# Substitutions in a minibinder against an ArsR family regulator

The surface covered by the binder lay on an ArsR family transcriptional regulator from Falsibacillus albus. It combined the target's helical N-terminal region with a helical stretch much later in the chain, presenting aromatic and aliphatic side chains alongside charged ones.

Target sequence: MDKIFKALADKTRRQLLDRLYQQNGQTLNELCGHLEMSRQAVTKHLYLLEEAGLIIVEWKGRTKVHYLNAEPIAQIYDRWLSKYDQHRVAVLQELKSSLEGEKDE

Starting binder, 66 residues: SPRRDRELMDRAIDEAFAMAAELEREGDYGPRLDRAVRLIFLAFRAEATGDPELAERVLRELKRLQ

Predicted starting complex, target first:
Amino acid sequence: MDKIFKALADKTRRQLLDRLYQQNGQTLNELCGHLEMSRQAVTKHLYLLEEAGLIIVEWKGRTKVHYLNAEPIAQIYDRWLSKYDQHRVAVLQELKSSLEGEKDE
Amino acid sequence: SPRRDRELMDRAIDEAFAMAAELEREGDYGPRLDRAVRLIFLAFRAEATGDPELAERVLRELKRLQ
Repeated sequence: MDKIFKALADKTRRQLLDRLYQQNGQTLNELCGHLEMSRQAVTKHLYLLEEAGLIIVEWKGRTKVHYLNAEPIAQIYDRWLSKYDQHRVAVLQELKSSLEGEKDE
Repeated sequence: SPRRDRELMDRAIDEAFAMAAELEREGDYGPRLDRAVRLIFLAFRAEATGDPELAERVLRELKRLQ
């Protein structure tokens, strides 16, 4: 759980996670193309997300590809959410919507 | 004012995460962190429903956690 909330305490990092939830497996260029941010800023945010375990990276040839890692989010659910709602599906849908910044589509 | 309302909702989210991050850094994983995490979810609800009064309530509760 270390540094998970620090990593989530930035709107840009939450937006990057939302993008990866919508389309997992993106390169730096793809993530930059969807945001109004410099490449340097995006690189720094991705490093912080990886350090917190919120993304996993994989090299495909010379290209780094970024994937959402749900494990820390599942730990937040198990610790703080499961005791308030026995209908796990409803809780996961609400959390998913929060990360996406959208209502269910 | 719609601009003020949006700023309140954004601020509620940012401050709720900041409080949780502070408690995390201090190693405080007890009832205060539990409450901060619930305030994160309420802040997201305030944004999703366009409810600035709920956002103000979140901000007041965060102040009491300090």

All structures and changes in binding described here came from prediction, not measurement.

Initially, the binder's first helix laid F17, A20 and A21 against the target's F5, L8 and neighboring residues, while binder D14 and E24 made polar contacts. From the second helix, L33, D34, V37, I40 and F41 met a patch formed by target F5, W80 and L81. Each variant was made from, and compared with, the best design so far, called the template.

## 1. E24R

Once E24R was made, the predicted interaction with the target was severely undermined. In the template, this first-helix glutamate had hydrogen-bonded to the backbone of target K3 through K6. A carboxylate suits the exposed amide groups at the start of a helix, whereas arginine is longer, positive and unable to accept such bonds. The variant could not be placed reliably, so this explanation remained an inference.

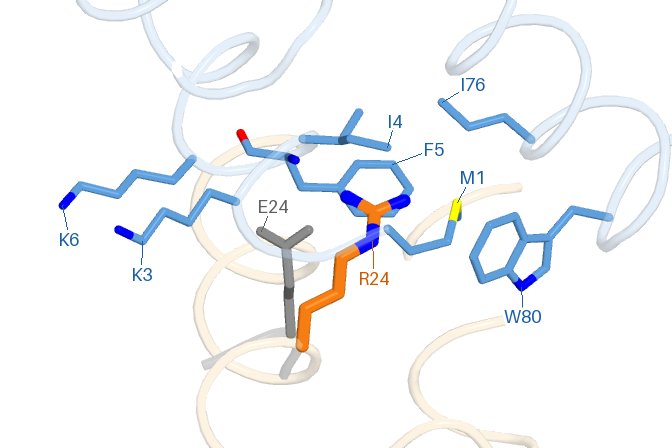
E24R overlaid on the template's pose near target K3, I4, F5 and K6, with the old side chain gray, the new one orange and target residues blue. Here and below, any dashes link polar atoms that lie close in one sampled model; some don't hold up in repeat predictions, and the text doesn't count them.

## 2. D14S

In the model, D14S rendered the binder stickier toward the target. The first-helix aspartate had formed a salt bridge with target R14; serine hydrogen-bonded to that arginine and also to the backbone of target A9. Its shorter side chain may have allowed a closer approach, since binder D10, I13 and F17 gained packing against target K11, R14 and F5, respectively. Although binder E24 lost its bonds to the backbone of target K3 and I4, this variant became the template.

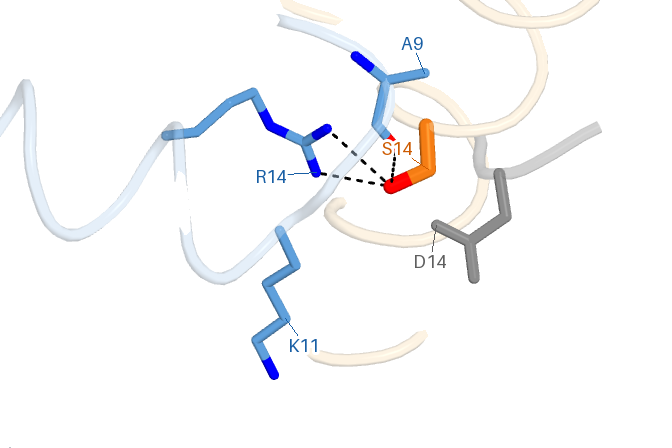
D14S beside target A9, K11 and R14.

## 3. R25E

The R25E variant's predicted affinity appeared higher than the template's. Arginine at this first-helix position had made no lasting contact, and glutamate only grazed target K6, while the binder shifted on the target. Attraction to the lysine was conceivable, but so faint a contact did not explain the gain. R25E was carried forward with D14S.

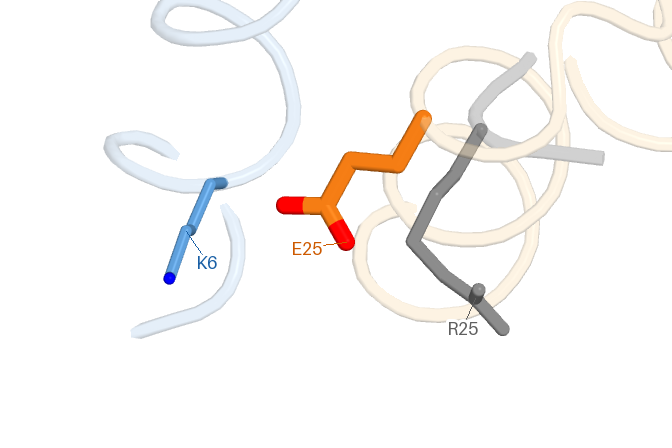
R25E beside target K6.

## 4. A20F

The predicted consequence of A20F was greatly weakened binding. Binder A20, in the first helix, had rested its methyl group against target F5, and with phenylalanine there no dependable pose emerged. Aromatic rings often pack well together, but this space probably could not hold another one.

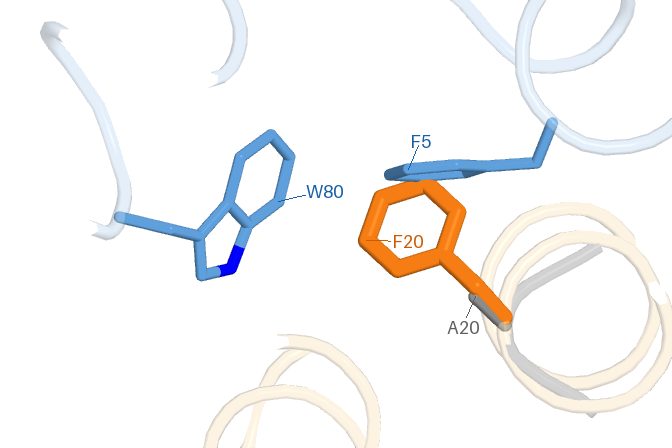
A20F overlaid on the template's pose near target F5 and W80.

## 5. E24R

Set against the current template, E24R ranked far lower for predicted binding. Binder E24 had by now come to pack against target D2 and F5 and hydrogen-bond to the D2 backbone. Arginine kept the packing and traded the hydrogen bond for a salt bridge with D2, but the pose moved. The long, positive side chain was probably hard to accommodate at the start of the target's helix, even with an acidic partner.

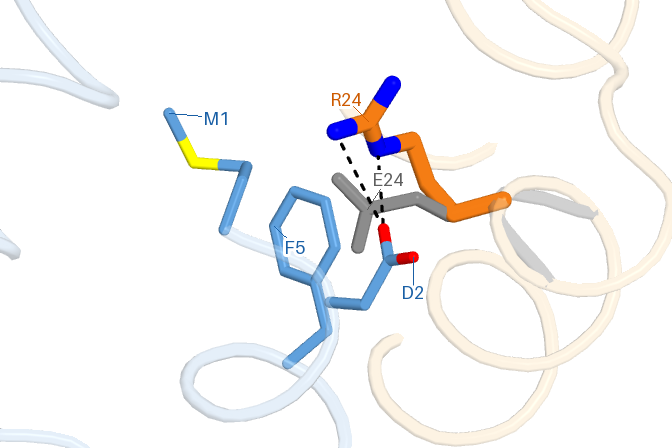
E24R near target M1, D2 and F5, with the template overlaid on the new pose.

## 6. I13T

I13T seemed not to matter for predicted binding. Isoleucine and threonine at this first-helix position both packed against target R14. Both are branched at the beta carbon, and the smaller, more polar residue apparently sufficed beside an arginine. The template kept I13.

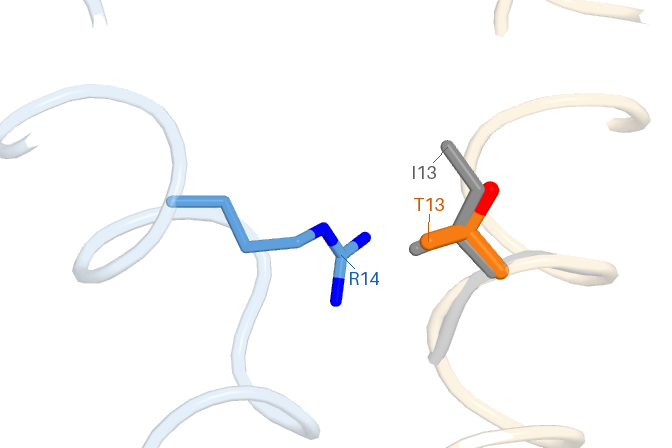
I13T beside target R14, with the template overlaid on the new pose.

## 7. E24A

With E24A in place, the modelled interaction was strengthened. Alanine gave up the hydrogen bond to the backbone of target D2, but still packed against D2 and F5 and added M1. Y29, in the binder's loop, gained packing against target M1 and R79, while binder E25 came close to the like-charged D2.

Together with the arginine variants, this suggested that a compact residue at position 24 let the target's N-terminus settle closer, which was worth more than the glutamate's hydrogen bond. The template became D14S/E24A/R25E.

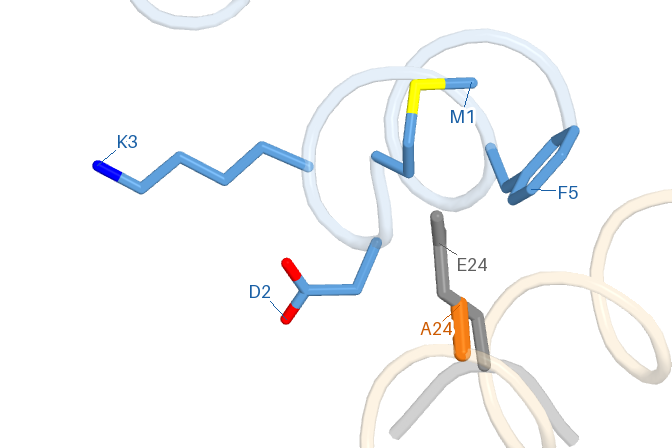
E24A among target M1, D2, K3 and F5.

## 8. A21W

A21W was predicted to make the binder much less sticky toward the target. Binder A21, a helical turn from A24, had fitted against target F5 and K6. The tryptophan variant had no trustworthy placement, most likely because its large indole ring could not fit where the two helices met so closely.

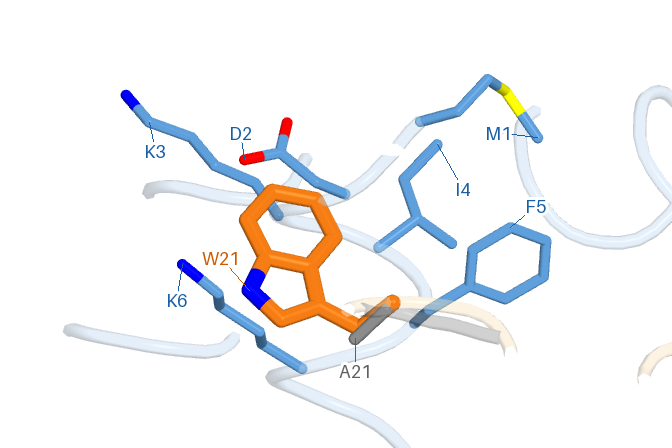
A21W overlaid on the template's pose near target residues M1 through K6.

## 9. R4E

The computed affinity of the R4E variant seemed about the same as the template's. Neither side chain, early in the binder's first helix, made steady contact with the target, which presumably explained why reversing the charge mattered so little. R4 was retained.

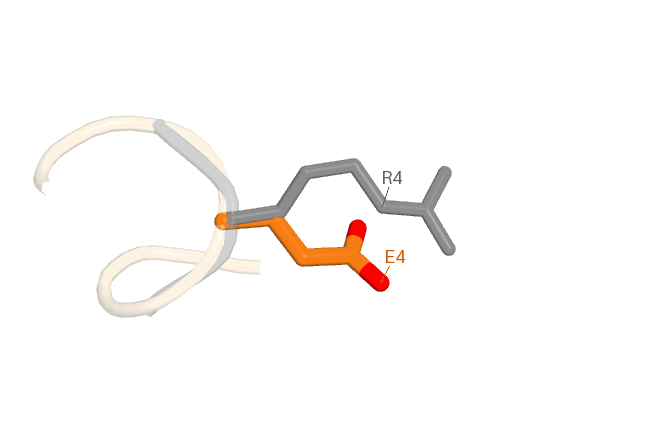
R4E with the template overlaid on the new pose and no target residue near enough to draw.

## 10. D5A

The expected result of D5A was preserved binding. This first-helix position also lay outside the interface, whether it held aspartate or alanine. Elsewhere, binder F17 lost its packing against target R14, with no evident cost. The substitution was not adopted.

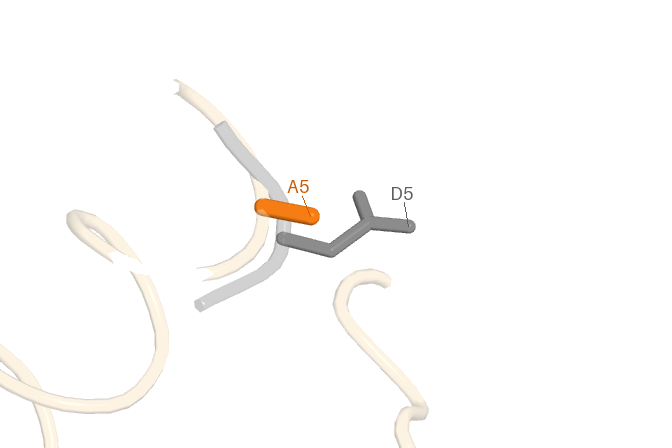
D5A, with no target residue close enough to show.

## 11. K63R

Compared with the template, the K63R variant ranked about equally for predicted binding. The substitution exchanged one positive side chain for another in the binder's third helix, and neither engaged the target. The template was unchanged.

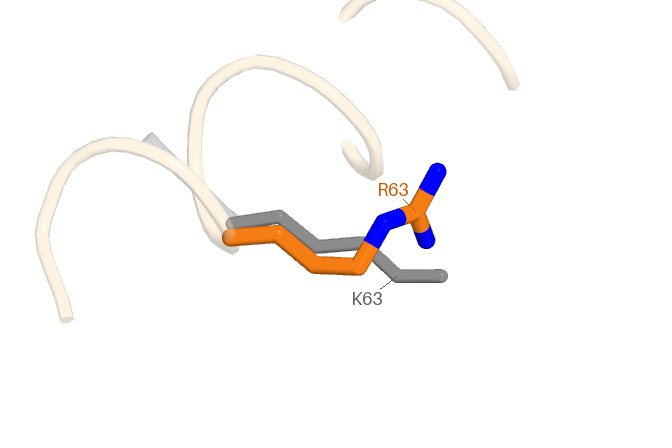
K63R, with no target residue within drawing range.

## 12. D34G

D34G appeared to hurt predicted binding. Binder D34, in the second helix, had both packed against and hydrogen-bonded to target W80, whose indole NH is a natural partner for a carboxylate. Glycine made only glancing contact. Losing these interactions probably accounted for the decline, although glycine's tendency to loosen helices may have contributed.

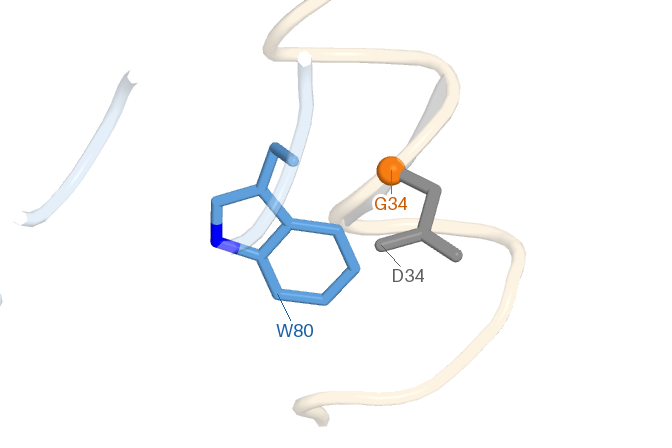
D34G beside target W80, with the template overlaid on the new pose.

## 13. E25R

After E25R was made, the predicted interaction remained much as in the template. The restored arginine packed against target D2, as glutamate had, without the pairing of like charges; binder F17 lost its contact with target R14. E25 was kept, but its earlier advantage was not evident now that position 24 held alanine. The value of a substitution could thus depend on its background, and no simple charge rule described position 25.

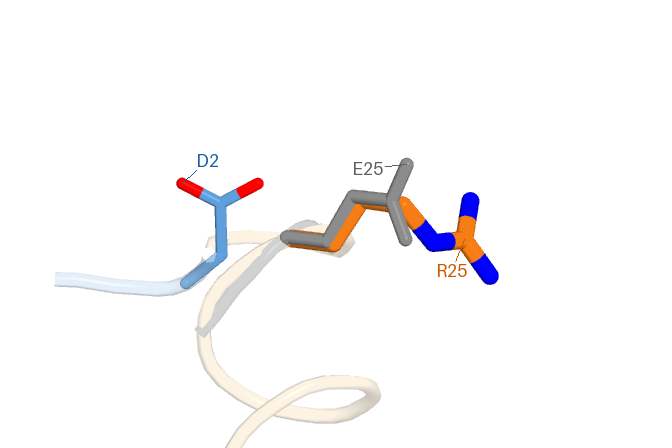
E25R beside target D2, with the template overlaid on the new pose.

## 14. I40F

According to the prediction, I40F left the binder far less sticky toward the target. Binder I40 had packed against target F5 from the second helix. Phenylalanine was also hydrophobic, yet no reliable complex was obtained, suggesting that the longer, rigid ring was the wrong shape for this space.

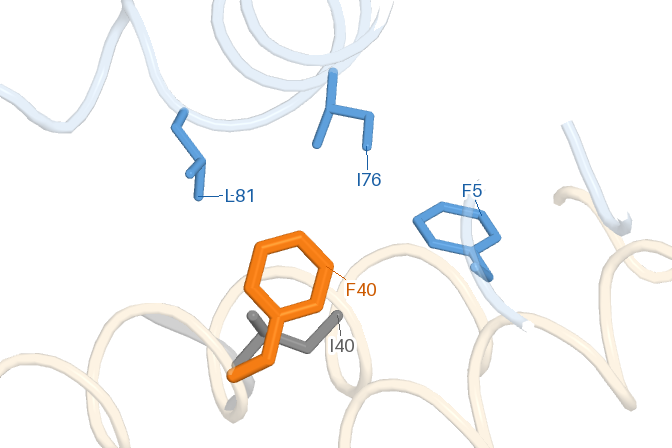
I40F overlaid on the template's pose near target F5, I76 and L81.

## 15. A18T

The A18T variant's modelled affinity appeared to match the template's. Both alanine and threonine only brushed target A9, and binder F17 lost its packing against target R14. This first-helix position seemed peripheral enough to accept a slightly larger, polar residue. The template retained A18.

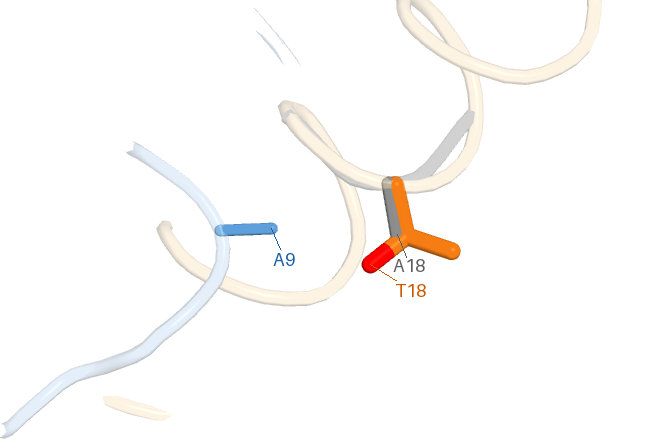
A18T beside target A9, with the template overlaid on the new pose.

## 16. I40Y

The computed consequence of I40Y was sharply weakened binding. Replacing the isoleucine that packed against target F5 again left no dependable pose. Since phenylalanine had also fared badly, the aromatic ring was a likelier cause than tyrosine's hydroxyl group.

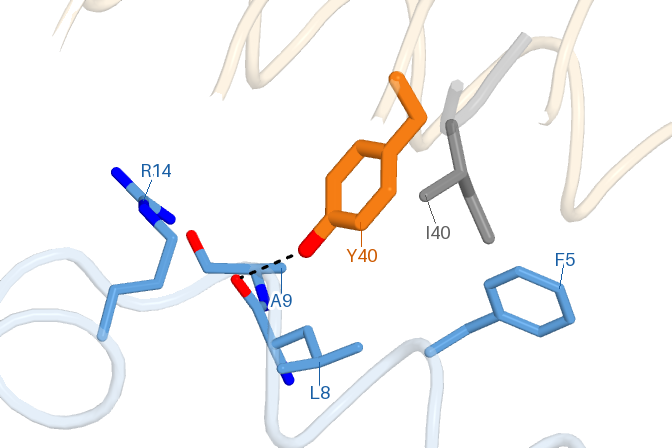
I40Y with target F5, L8, A9 and R14.

## The final design

The best design was D14S/E24A/R25E. Its predicted binding ranked far above that of the starting binder, and its interface was modelled with confidence.

Final sequence: SPRRDRELMDRAISEAFAMAAELAEEGDYGPRLDRAVRLIFLAFRAEATGDPELAERVLRELKRLQ

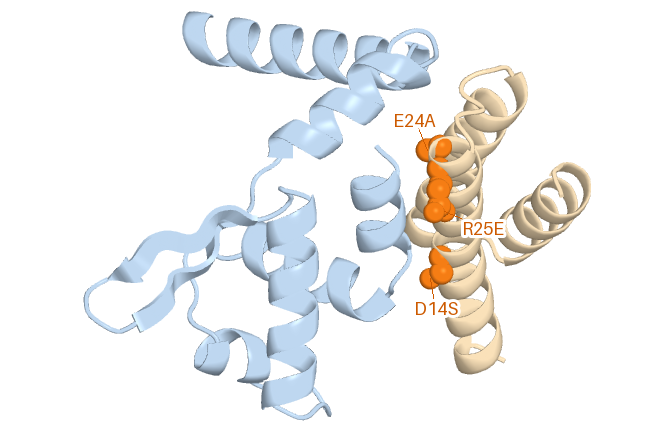
The whole final complex, with the target pale blue, the binder pale orange and the side chains that differ from the start as orange spheres.

## What this target wants from a binder

The predictions favored a close fit around target F5, which was enclosed by binder F17, A20, A21, A24, V37 and I40. Alanine was preferred at positions 20, 21 and 24, and branched, aliphatic isoleucine at 40. The substitutions to avoid were the aromatic ones tried at 20, 21 and 40, and arginine at 24.

Polar contacts flanked this core. The models favored a small hydroxyl-bearing serine at binder position 14, reaching target R14 and the A9 backbone, and aspartate rather than glycine at 34, against target W80. Binder Y29, L33 and V37 also packed against W80, F41 met target L81, and binder D10 formed a salt bridge with target K11. These residues, like F17, were never varied, so their roles rested on modelled contacts alone.

Binder positions 4, 5, 13, 18 and 63 tolerated the substitutions tried, and 25 accepted either charge in the final background. Overall, the predictions favored small side chains where the binder's first helix met the target most closely, and a salt bridge alone was no assurance of improvement.